# Redesigning an antibody Fv against a bacterial PIN domain nuclease

Target sequence: MRILLDTHTFLWFIGGNPKLGNYARQVIENTENERLLSVVSLWEMSIKASIGKLRLNLTFPEILSKHIEGNAMKLLHIKPVHLDIVRSLPFHHKDPFDRLIIVQGQSENVLILSRDKVFDTYDKVQRIWEL

Starting Fv, with each chain numbered sequentially: VH: EVQLVESGGGLVKPGGSLKLSCAASGFTDSPLGMSWVRQSPEKRLEWVATIFIILDEEYYPDSVKGRFTISRDNAKNTLYLQMSSLRSDDTAIYYCTRTVRRGVIFEYWGQGTILTVSS VL: DIVVTQSPKFMSTSAGDRVSITCKARQDDDYDVNWYQQKPGQSPKLLIYRTSERHTGVPDRFTGSGSGTDFTLTISSVQSEDVADYFCQQSSDEPVTFGAGTKLELK

Predicted complex (target, then binder):
């Protein structure tokens, strides 16, 4: 199945944090799944680090080589169609990073792997997290 | 060939403080997590602290939260446990552990260092 | 805290016997168990992680199984070097906890 990770899910995975849970970890580790990460998540990480909200002991080149490429994950870039959709997206979230990730899930017809139940309030996107 | 060596244990009075160290050597990979696990005189094992290396995230059970601090020195490949407000039920052998696996798994263990808290 | 109950507390068996040690969690909550062996005078060492995965160098006679709330470590043919204490540990996003241990003796 095709799976788009949200930013927290990716961070918990690369950091080894058990908040990811066993089901979510198994979904990401299953090489039969296509695992996607949005470039929006990398941007969110950079901003959070710059304001002291995220301590990150790797450089972004190291994250790309060791954790994105090393896990055969694919980067999902922002397309103009994503930007058009987000213009009319309901404001269940105010976080611009989450809003773009949701739109990418809708537009690319992929499941979102996220613990955040607010994702369930949007049409045309499906969230998974646990059995 | 891989080795974890704990040090800094000893005899401390209740309310005292002590800092444990753990030197890692012989490993060819970077850890995802390092932990402290203690074993009481009754041989019961208890998780004490974990640090996840990439995001520098620390976790503690309620029994030690606010009294113990896990930290590390990346350059020296050394793990620390700063302990304060020590109590008699903190008496144990303290083991340093290391893993490259996701989750809380105690993959490699040191030999332990003994802490005795007694009046 | 998730309480895990380990049984039996003591086991006396003959070399070559098949033995099982159980670890029961109070609640089914998307977690695995890890198993550790501690020989007399030694530090614990990992045997089984994620319920059923043998750690490097662990003999084939050690198997882990289970799901939900019931987990088992099985030794298919006990050897004299298997005399040790055995501990299970639940692995969840809650604070991790260990079973009280099982002492395995020969005879």
């Amino acid at each position: 199945m095709r799976i788009l990770l949200d930013t927290h899910t990716f961070l918990w995975f690369i950091g080894g944090n058990p908040k990811l849970g066993n089901y979510a970890r198994q979904v990401i580790e299953n090489t039969e799944n296509e695992r996607l990460l949005s470039v929006v998540s990398l941007w969110e990480m950079s901003i959070k680090a710059s304001i002291g909200k995220l301590r990150l002991n790797l450089t972004f080149p190291e994250i790309l080589s060791k954790h994105i490429e090393g896990n055969a994950m694919k980067l999902l870039h922002i397309k103009p169609v994503h930007l058009d959709i987000v213009r009319s997206l309901p404001f269940h979230h105010k976080d611009p990073f989450d809003r773009l990730i949701i739109v990418q899930g809708q537009s690319e017809n992929v499941l979102i792997l996220s613990r955040d139940k607010v994702f369930d309030t949007y049409d045309k996107v499906q969230r998974i997290w646990e059995l | 060939e891989v080795q974890l060596v704990e040090s800094g244990g000893g005899l401390v009075k209740p309310g005292g403080s002590l800092k444990l160290s753990c030197a890692a050597s012989g490993f060819t990979d970077s850890p995802l997590g390092m932990s402290w696990v203690r074993q009481s005189p009754e041989k019961r094992l208890e998780w004490v602290a974990t640090i996840f290396i990439i995001l520098d995230e620390e976790y503690y059970p309620d029994s030690v939260k606010g009294r113990f601090t896990i930290s590390r020195d990346n350059a020296k490949n050394t793990l620390y446990l700063q302990m304060s407000s020590l109590r008699s039920d903190d008496t144990a052998i303290y083991y340093c552990t290391r893993t490259v696996r996701r989750g809380v798994i105690f993959e490699y263990w040191g030999q332990g260092t003994i802490l005795t808290v007694s009046s | 805290d998730i309480v895990v109950t380990q049984s039996p507390k003591f086991m006396s068996t003959s070399a070559g016997d098949r033995v099982s040690i159980t670890c029961k969690a109070r609640q089914d909550d998307d977690y695995d168990v890890n198993w550790y062996q501690q020989k007399p005078g030694q530090s614990p060492k990992l045997l089984i992680y994620r319920t059923s995965e043998r750690h490097t160098g662990v003999p084939d006679r050690f198997t882990g199984s289970g799901s939900g709330t019931d987990f088992t470590l099985t030794i298919s043919s006990v050897q004299s070097e298997d005399v040790a204490d055995y501990f299970c540990q639940q692995s969840s996003d809650e604070p991790v906890t260990f079973g009280a241990g099982t002492k395995l003796e020969l005879k």

All structures here are predictions, and each reported effect rests on a computed score for the interface rather than a measurement.

## Heavy CDR-H2 and the light-chain loops

The first candidate was heavy L32A + L55Y. Leu32 had grazed target Ile14 and Gly15, and Leu55 had rested against target Leu11. Computed binding went down. Ala32 made no stable contact, while Tyr55 reached target Leu54 and Leu56 and hydrogen-bonded to the Leu11 backbone. However, heavy Arg102 lost its salt bridge to target Glu29 and heavy Gly103 its backbone bond to target Gly16, which may have outweighed those gains.

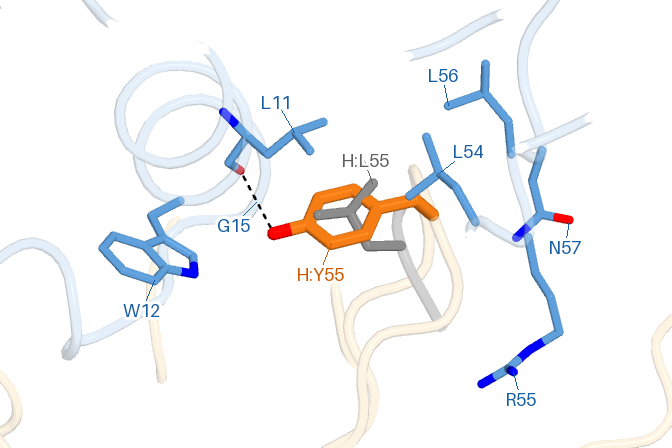
Heavy L55Y near target Leu11, Leu54 and Leu56, with the old side chain gray, the new one orange and target residues blue. These views use one predicted model apiece and draw its polar contacts as dashes; the text follows the consensus of the predictions, so the two can differ.

Next came heavy I54S + light S91G + light D93N. Ile54 had packed against target Ile14 and Leu58 and shared a backbone hydrogen bond with Asn57. Ser91 had skimmed target Asn22, and Asp93 had lain against target Lys19. The combination was predicted to be very harmful. No reliable binding arrangement emerged, so the cause is uncertain, though serine would cover that hydrophobic patch poorly.

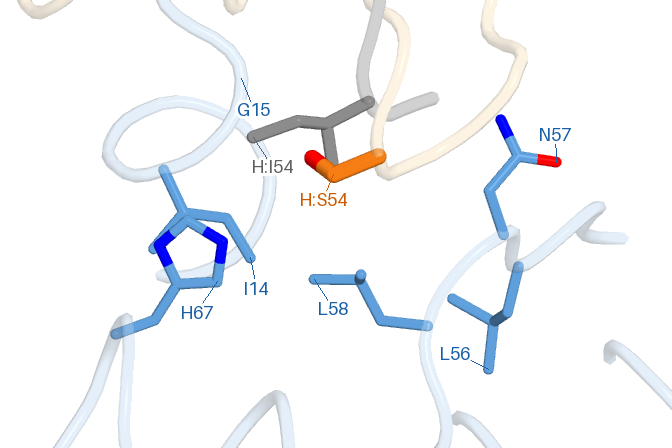
Heavy I54S with target Ile14, Asn57 and Leu58.

Heavy D56L + light Y31E + light R50S replaced two salt-bridge partners: Asp56 had paired with target Arg55, and Arg50 with target Glu29. Tyr31 had only brushed target Asn22. Computed binding fell steeply. Again the complex could not be placed with confidence, and losing both ion pairs is one plausible explanation.

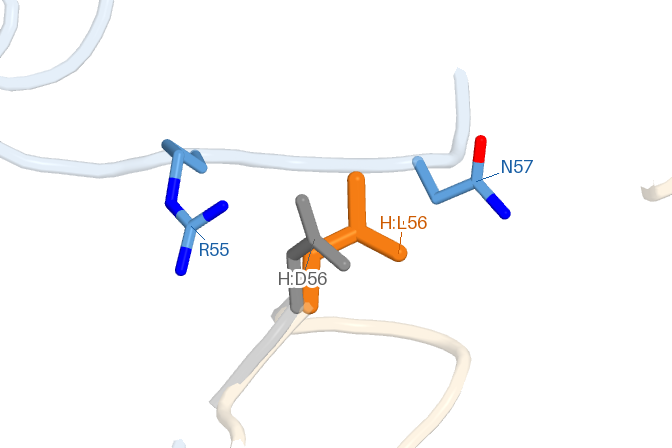
Heavy D56L beside target Arg55 and Asn57.

Heavy L55T + light Y31K exchanged the leucine on target Leu11 and the tyrosine at the edge of target Asn22. This pair was superior by the score and became the best design so far. Thr55 lightly touched target residues 54 to 57, Lys31 still only brushed Asn22, and heavy Ile54 gained packing on target Gly15. A smaller neighbor may have let Ile54 settle, but neither substitution was tested alone.

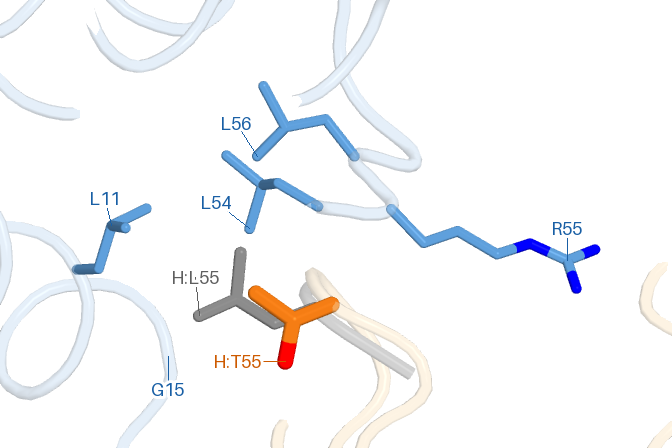
Heavy L55T near target Leu11, Leu54, Arg55 and Leu56.

## Heavy CDR-H3 and the surface around target Asn22

On that background came heavy T55D + heavy R102Y + light R50L. Thr55 had made only glancing contacts, and Arg50 had lain against the like-charged target Arg25. Arg102 had packed on target Phe13 and Gly16, hydrogen-bonded to the Phe13 backbone and paired with Glu29. The result was inferior by the score. Tyr102 lay along target Gly16 to Pro18, Leu20 and Arg25, while Asp55 and Leu50 hardly engaged. Light Asp30 lost its bonds to the backbone of target Asn22 and Tyr23. The new packing apparently could not replace the polar anchors.

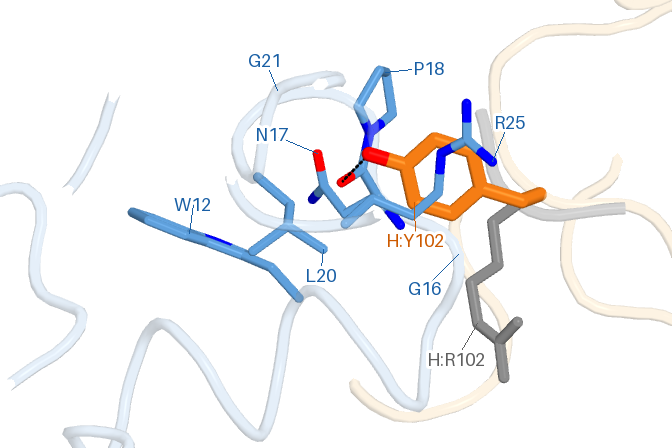
Heavy R102Y with target Gly16, Asn17, Pro18, Leu20 and Arg25.

Heavy R102E + light D30Q reversed the arginine's charge and replaced the aspartate that had held the backbone of target Asn22 and Tyr23. Computed binding dropped. Glu102 found a salt bridge with target Arg25 but gave up Phe13 and Glu29, and Gln30 had no lasting contact. One new ion pair was probably a poor trade for two anchoring sites.

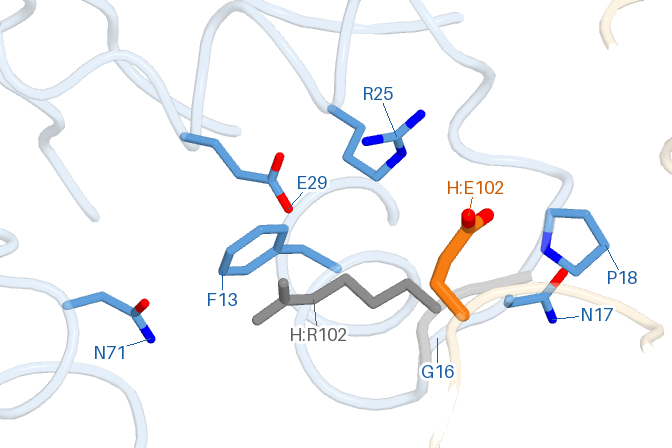
Heavy R102E among target Phe13, Gly16, Arg25 and Glu29.

In heavy E57S + light D32H, both outgoing acids had formed hydrogen bonds, Glu57 with target Asn17 and Asp32 with target Asn22. This candidate was far inferior by the score. Ser57 lost contact, His32 merely skirted target Asn22, Arg25 and Gln26, and light Asp30 let go of Asn22. Disturbance of the whole CDR-L1 contact may explain the size of the drop.

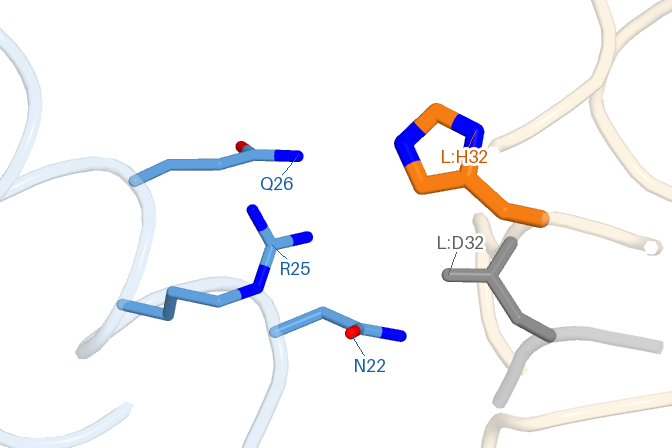
Light D32H near target Asn22, Arg25 and Gln26.

## Heavy-chain contacts from target Phe13 to Pro18

Heavy F52P + heavy R102K + light S91N altered the phenylalanine covering target Gly16, Asn17 and Pro18, the arginine spanning target Phe13 and Glu29, and a serine with no consistent contact. The prediction was that this would be very harmful. No trustworthy complex was available to inspect, although proline would remove the aromatic face and could distort CDR-H2.

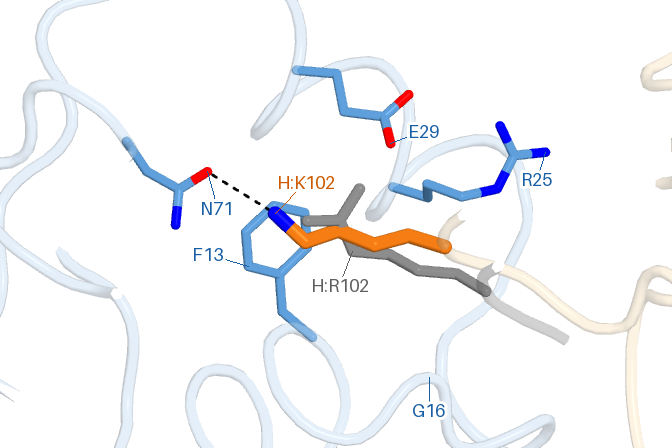
Heavy R102K with target Phe13, Gly16 and Glu29.

Heavy F52M + I53E + D56P fell entirely within CDR-H2. Phe52 had covered target Gly16 to Pro18, Ile53 had bonded through its backbone to target Asn57, and Asp56 had engaged both Arg55 and Asn57. Computed binding went down sharply. Glu53 kept the backbone bond, but Met52 reached only Pro18, and Pro56 offered packing alone. Heavy Tyr59 and light Asp93 also stopped packing on target Lys19. Less coverage and a missing salt bridge probably both contributed.

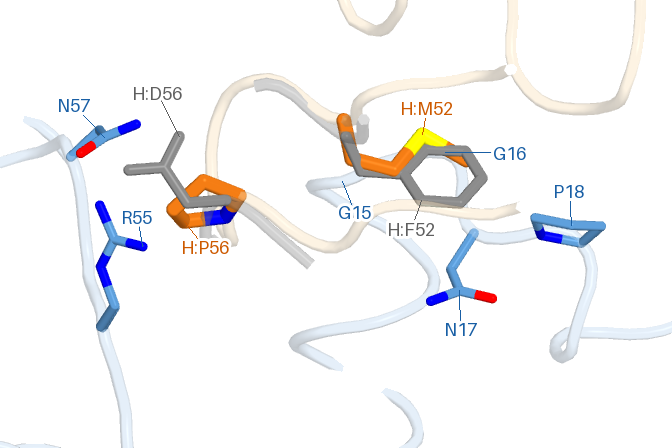
Heavy F52M and D56P with target Gly16, Asn17, Pro18, Arg55 and Asn57.

Heavy L32Y + F106L changed a leucine that had grazed target Ile14, Gly15 and Gly16, and a phenylalanine without regular target contact. The pair was predicted to be helpful and was carried forward. Tyr32 packed on all three residues, while Leu106 stayed out of contact. Heavy Ile54 shifted from target Gly15 to His67, and light Lys31 bonded to the target Pro18 backbone, though heavy Glu57 lost its bond to target Asn17. Glycines expose backbone on which a flat ring can lie, so tyrosine is the likelier contributor, but an indirect effect of Leu106 remains possible.

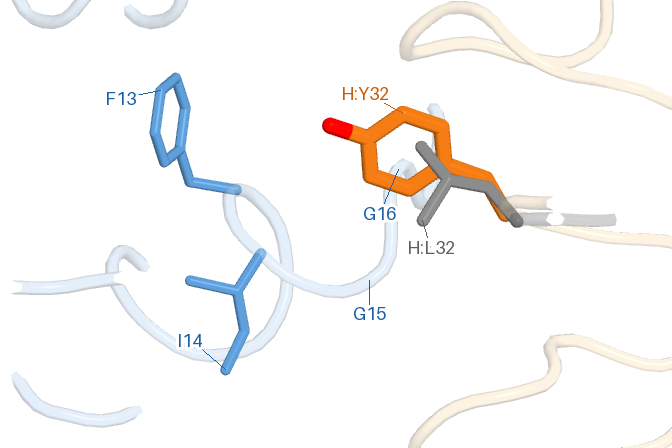
Heavy L32Y against target Ile14, Gly15 and Gly16.

Heavy R102K + light R50K kept both positive charges, at the residue bridging target Phe13 and Glu29 and the one lying against target Arg25. By the score, it was much inferior to the best design so far. Lys102 retained the Phe13 backbone bond but lost the Phe13 packing and the Glu29 salt bridge. Lys50 remained close to Arg25 without packing on it. Charge alone seemed insufficient, perhaps because arginine's longer, flat-ended side chain can serve several partners at once.

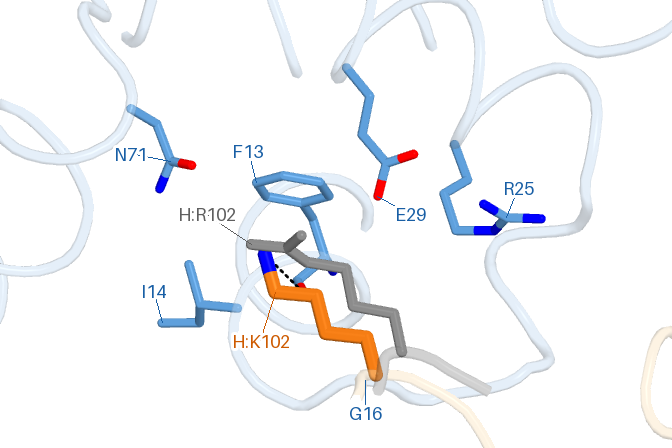
Heavy R102K near target Phe13, Gly16 and Glu29.

Heavy Y32Q + light D93H removed the ring on target Ile14 to Gly16 and an aspartate that had packed on target Lys19 and paired with Arg115. Computed binding declined steeply. Gln32 barely reached its patch, His93 made no stable contact, and the Fv shifted, costing light Asp30 its bonds to target Asn22. Either lost contact could have helped hold the orientation.

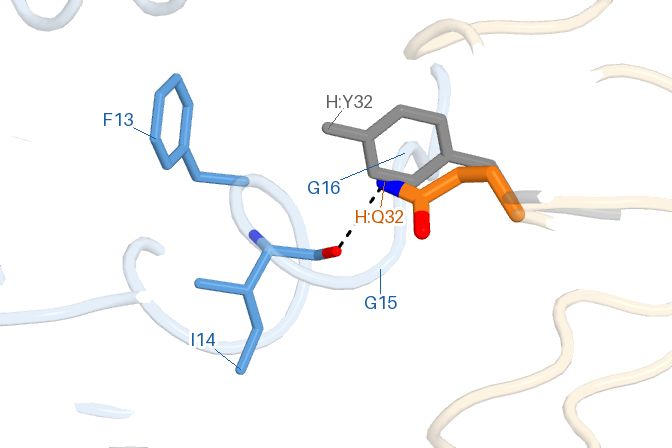
Heavy Y32Q beside target Ile14, Gly15 and Gly16.

Heavy I53T + R102L involved the backbone link to target Asn57 and, again, the arginine between target Phe13 and Glu29. These substitutions were predicted to be strongly harmful. Thr53 preserved its link, whereas Leu102 kept only packing on Phe13, and heavy Gly103 lost its bond to target Gly16. That pointed to position 102, where leucine cannot supply the polar interactions.

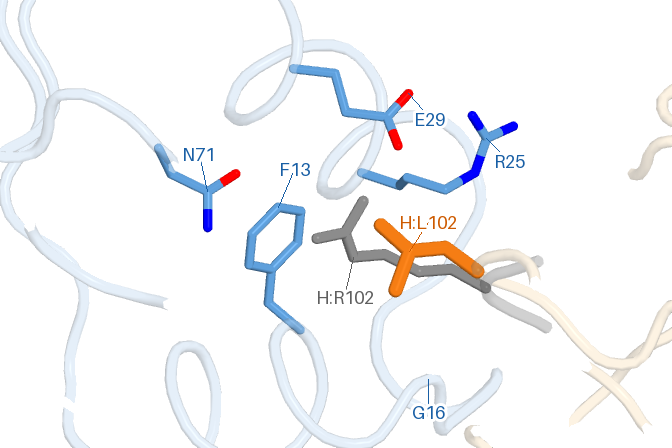
Heavy R102L with target Phe13, Gly16 and Glu29.

## The CDR-H1 rim and the light-chain edge

Heavy D29E + S30D + G33A changed three residues that had no persistent contact with the target. Computed binding went up, making this the best design so far. None of the new side chains engaged the target either, and the only gain was heavy Arg102 packing on target Arg25. The contacts explain little here, though the substitutions might have steadied the loop carrying heavy Tyr32.

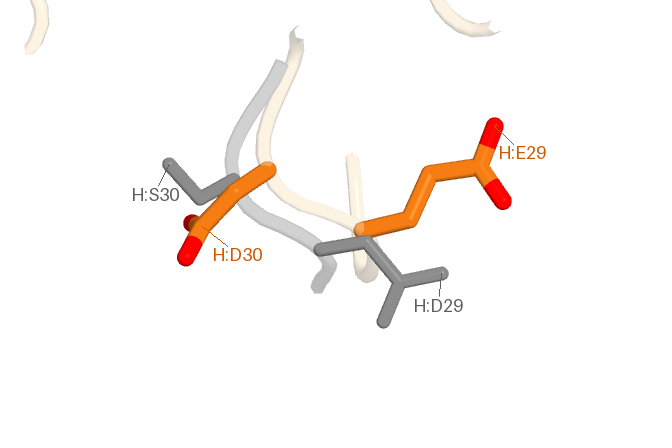
Heavy D29E and S30D, with no target residue near enough to be drawn.

With heavy E57Q + light D30W, the outgoing glutamate had only brushed target Asn17, while the aspartate had hydrogen-bonded to the backbone of target Asn22 and Tyr23. The candidate was inferior by the score. Gln57 remained marginal, and Trp30 packed on Asn22 and Tyr23 without those bonds. Like glutamine earlier, tryptophan seemed unable to reproduce the short carboxylate's fit to the backbone.

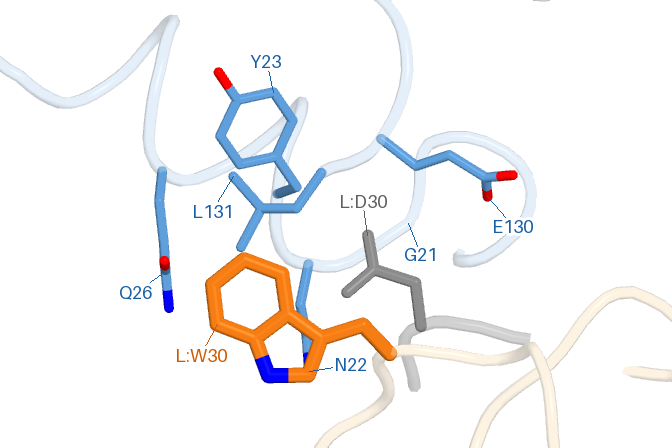
Light D30W beside target Asn22 and Tyr23.

Light D32L + R50Y replaced an aspartate bonded to target Asn22 and salt-bridged to Arg25, along with the arginine lying against Arg25. The pair was predicted to be harmless but no improvement, and was not kept. Leu32 packed on Asn22 and Tyr50 on Arg25. Relief of the like-charge repulsion may have offset the lost polar contacts.

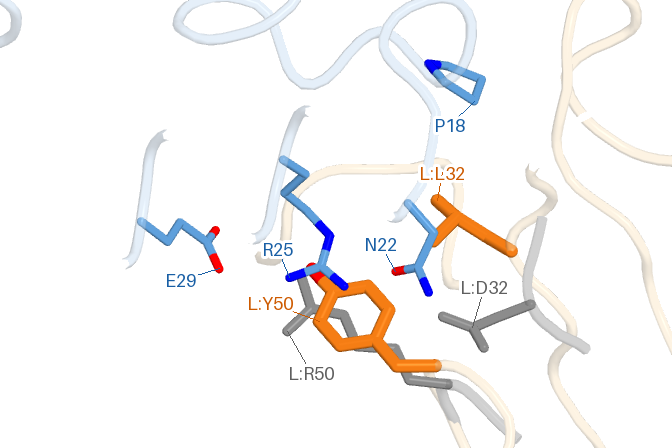
Light D32L and R50Y near target Asn22, Arg25 and Glu29.

## What the target asks of a binder

The best design overall carried heavy D29E + S30D + L32Y + G33A + L55T + F106L and light Y31K. It was far superior to the start by the score, with a confidently predicted interface.

Final sequence: VH: EVQLVESGGGLVKPGGSLKLSCAASGFTEDPYAMSWVRQSPEKRLEWVATIFIITDEEYYPDSVKGRFTISRDNAKNTLYLQMSSLRSDDTAIYYCTRTVRRGVILEYWGQGTILTVSS VL: DIVVTQSPKFMSTSAGDRVSITCKARQDDDKDVNWYQQKPGQSPKLLIYRTSERHTGVPDRFTGSGSGTDFTLTISSVQSEDVADYFCQQSSDEPVTFGAGTKLELK

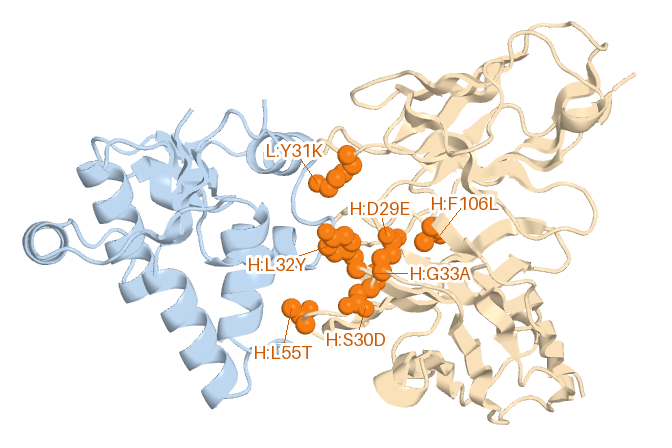
The final complex, with the target pale blue, the binder pale orange and side chains that differ from the start as orange spheres.

Because substitutions came in groups, preferences at single positions are inferences. The predictions favored aromatic cover for target Ile14 to Pro18, from heavy Tyr32 and Phe52, and a hydrophobic heavy Ile54 against target Ile14, Leu58 and His67. They favored arginine at heavy 102 to link target Phe13 and Glu29, with backbone bonds from heavy 53 and 54 to target Asn57 and from heavy Gly103 to target Gly16.

Around this core, they favored aspartates at heavy 56 for target Arg55, at light 30 for the target Asn22 and Tyr23 backbone, and at light 93 for target Lys19 and Arg115. Heavy 55 did well with a small, neutral threonine, and light 32 and 50 tolerated a joint change to uncharged packing residues.

The changes to avoid, by these predictions, were replacing heavy Arg102, even with lysine, removing the rings at heavy 32 and 52, and trading the anchoring hydrogen bonds and salt bridges for bulk.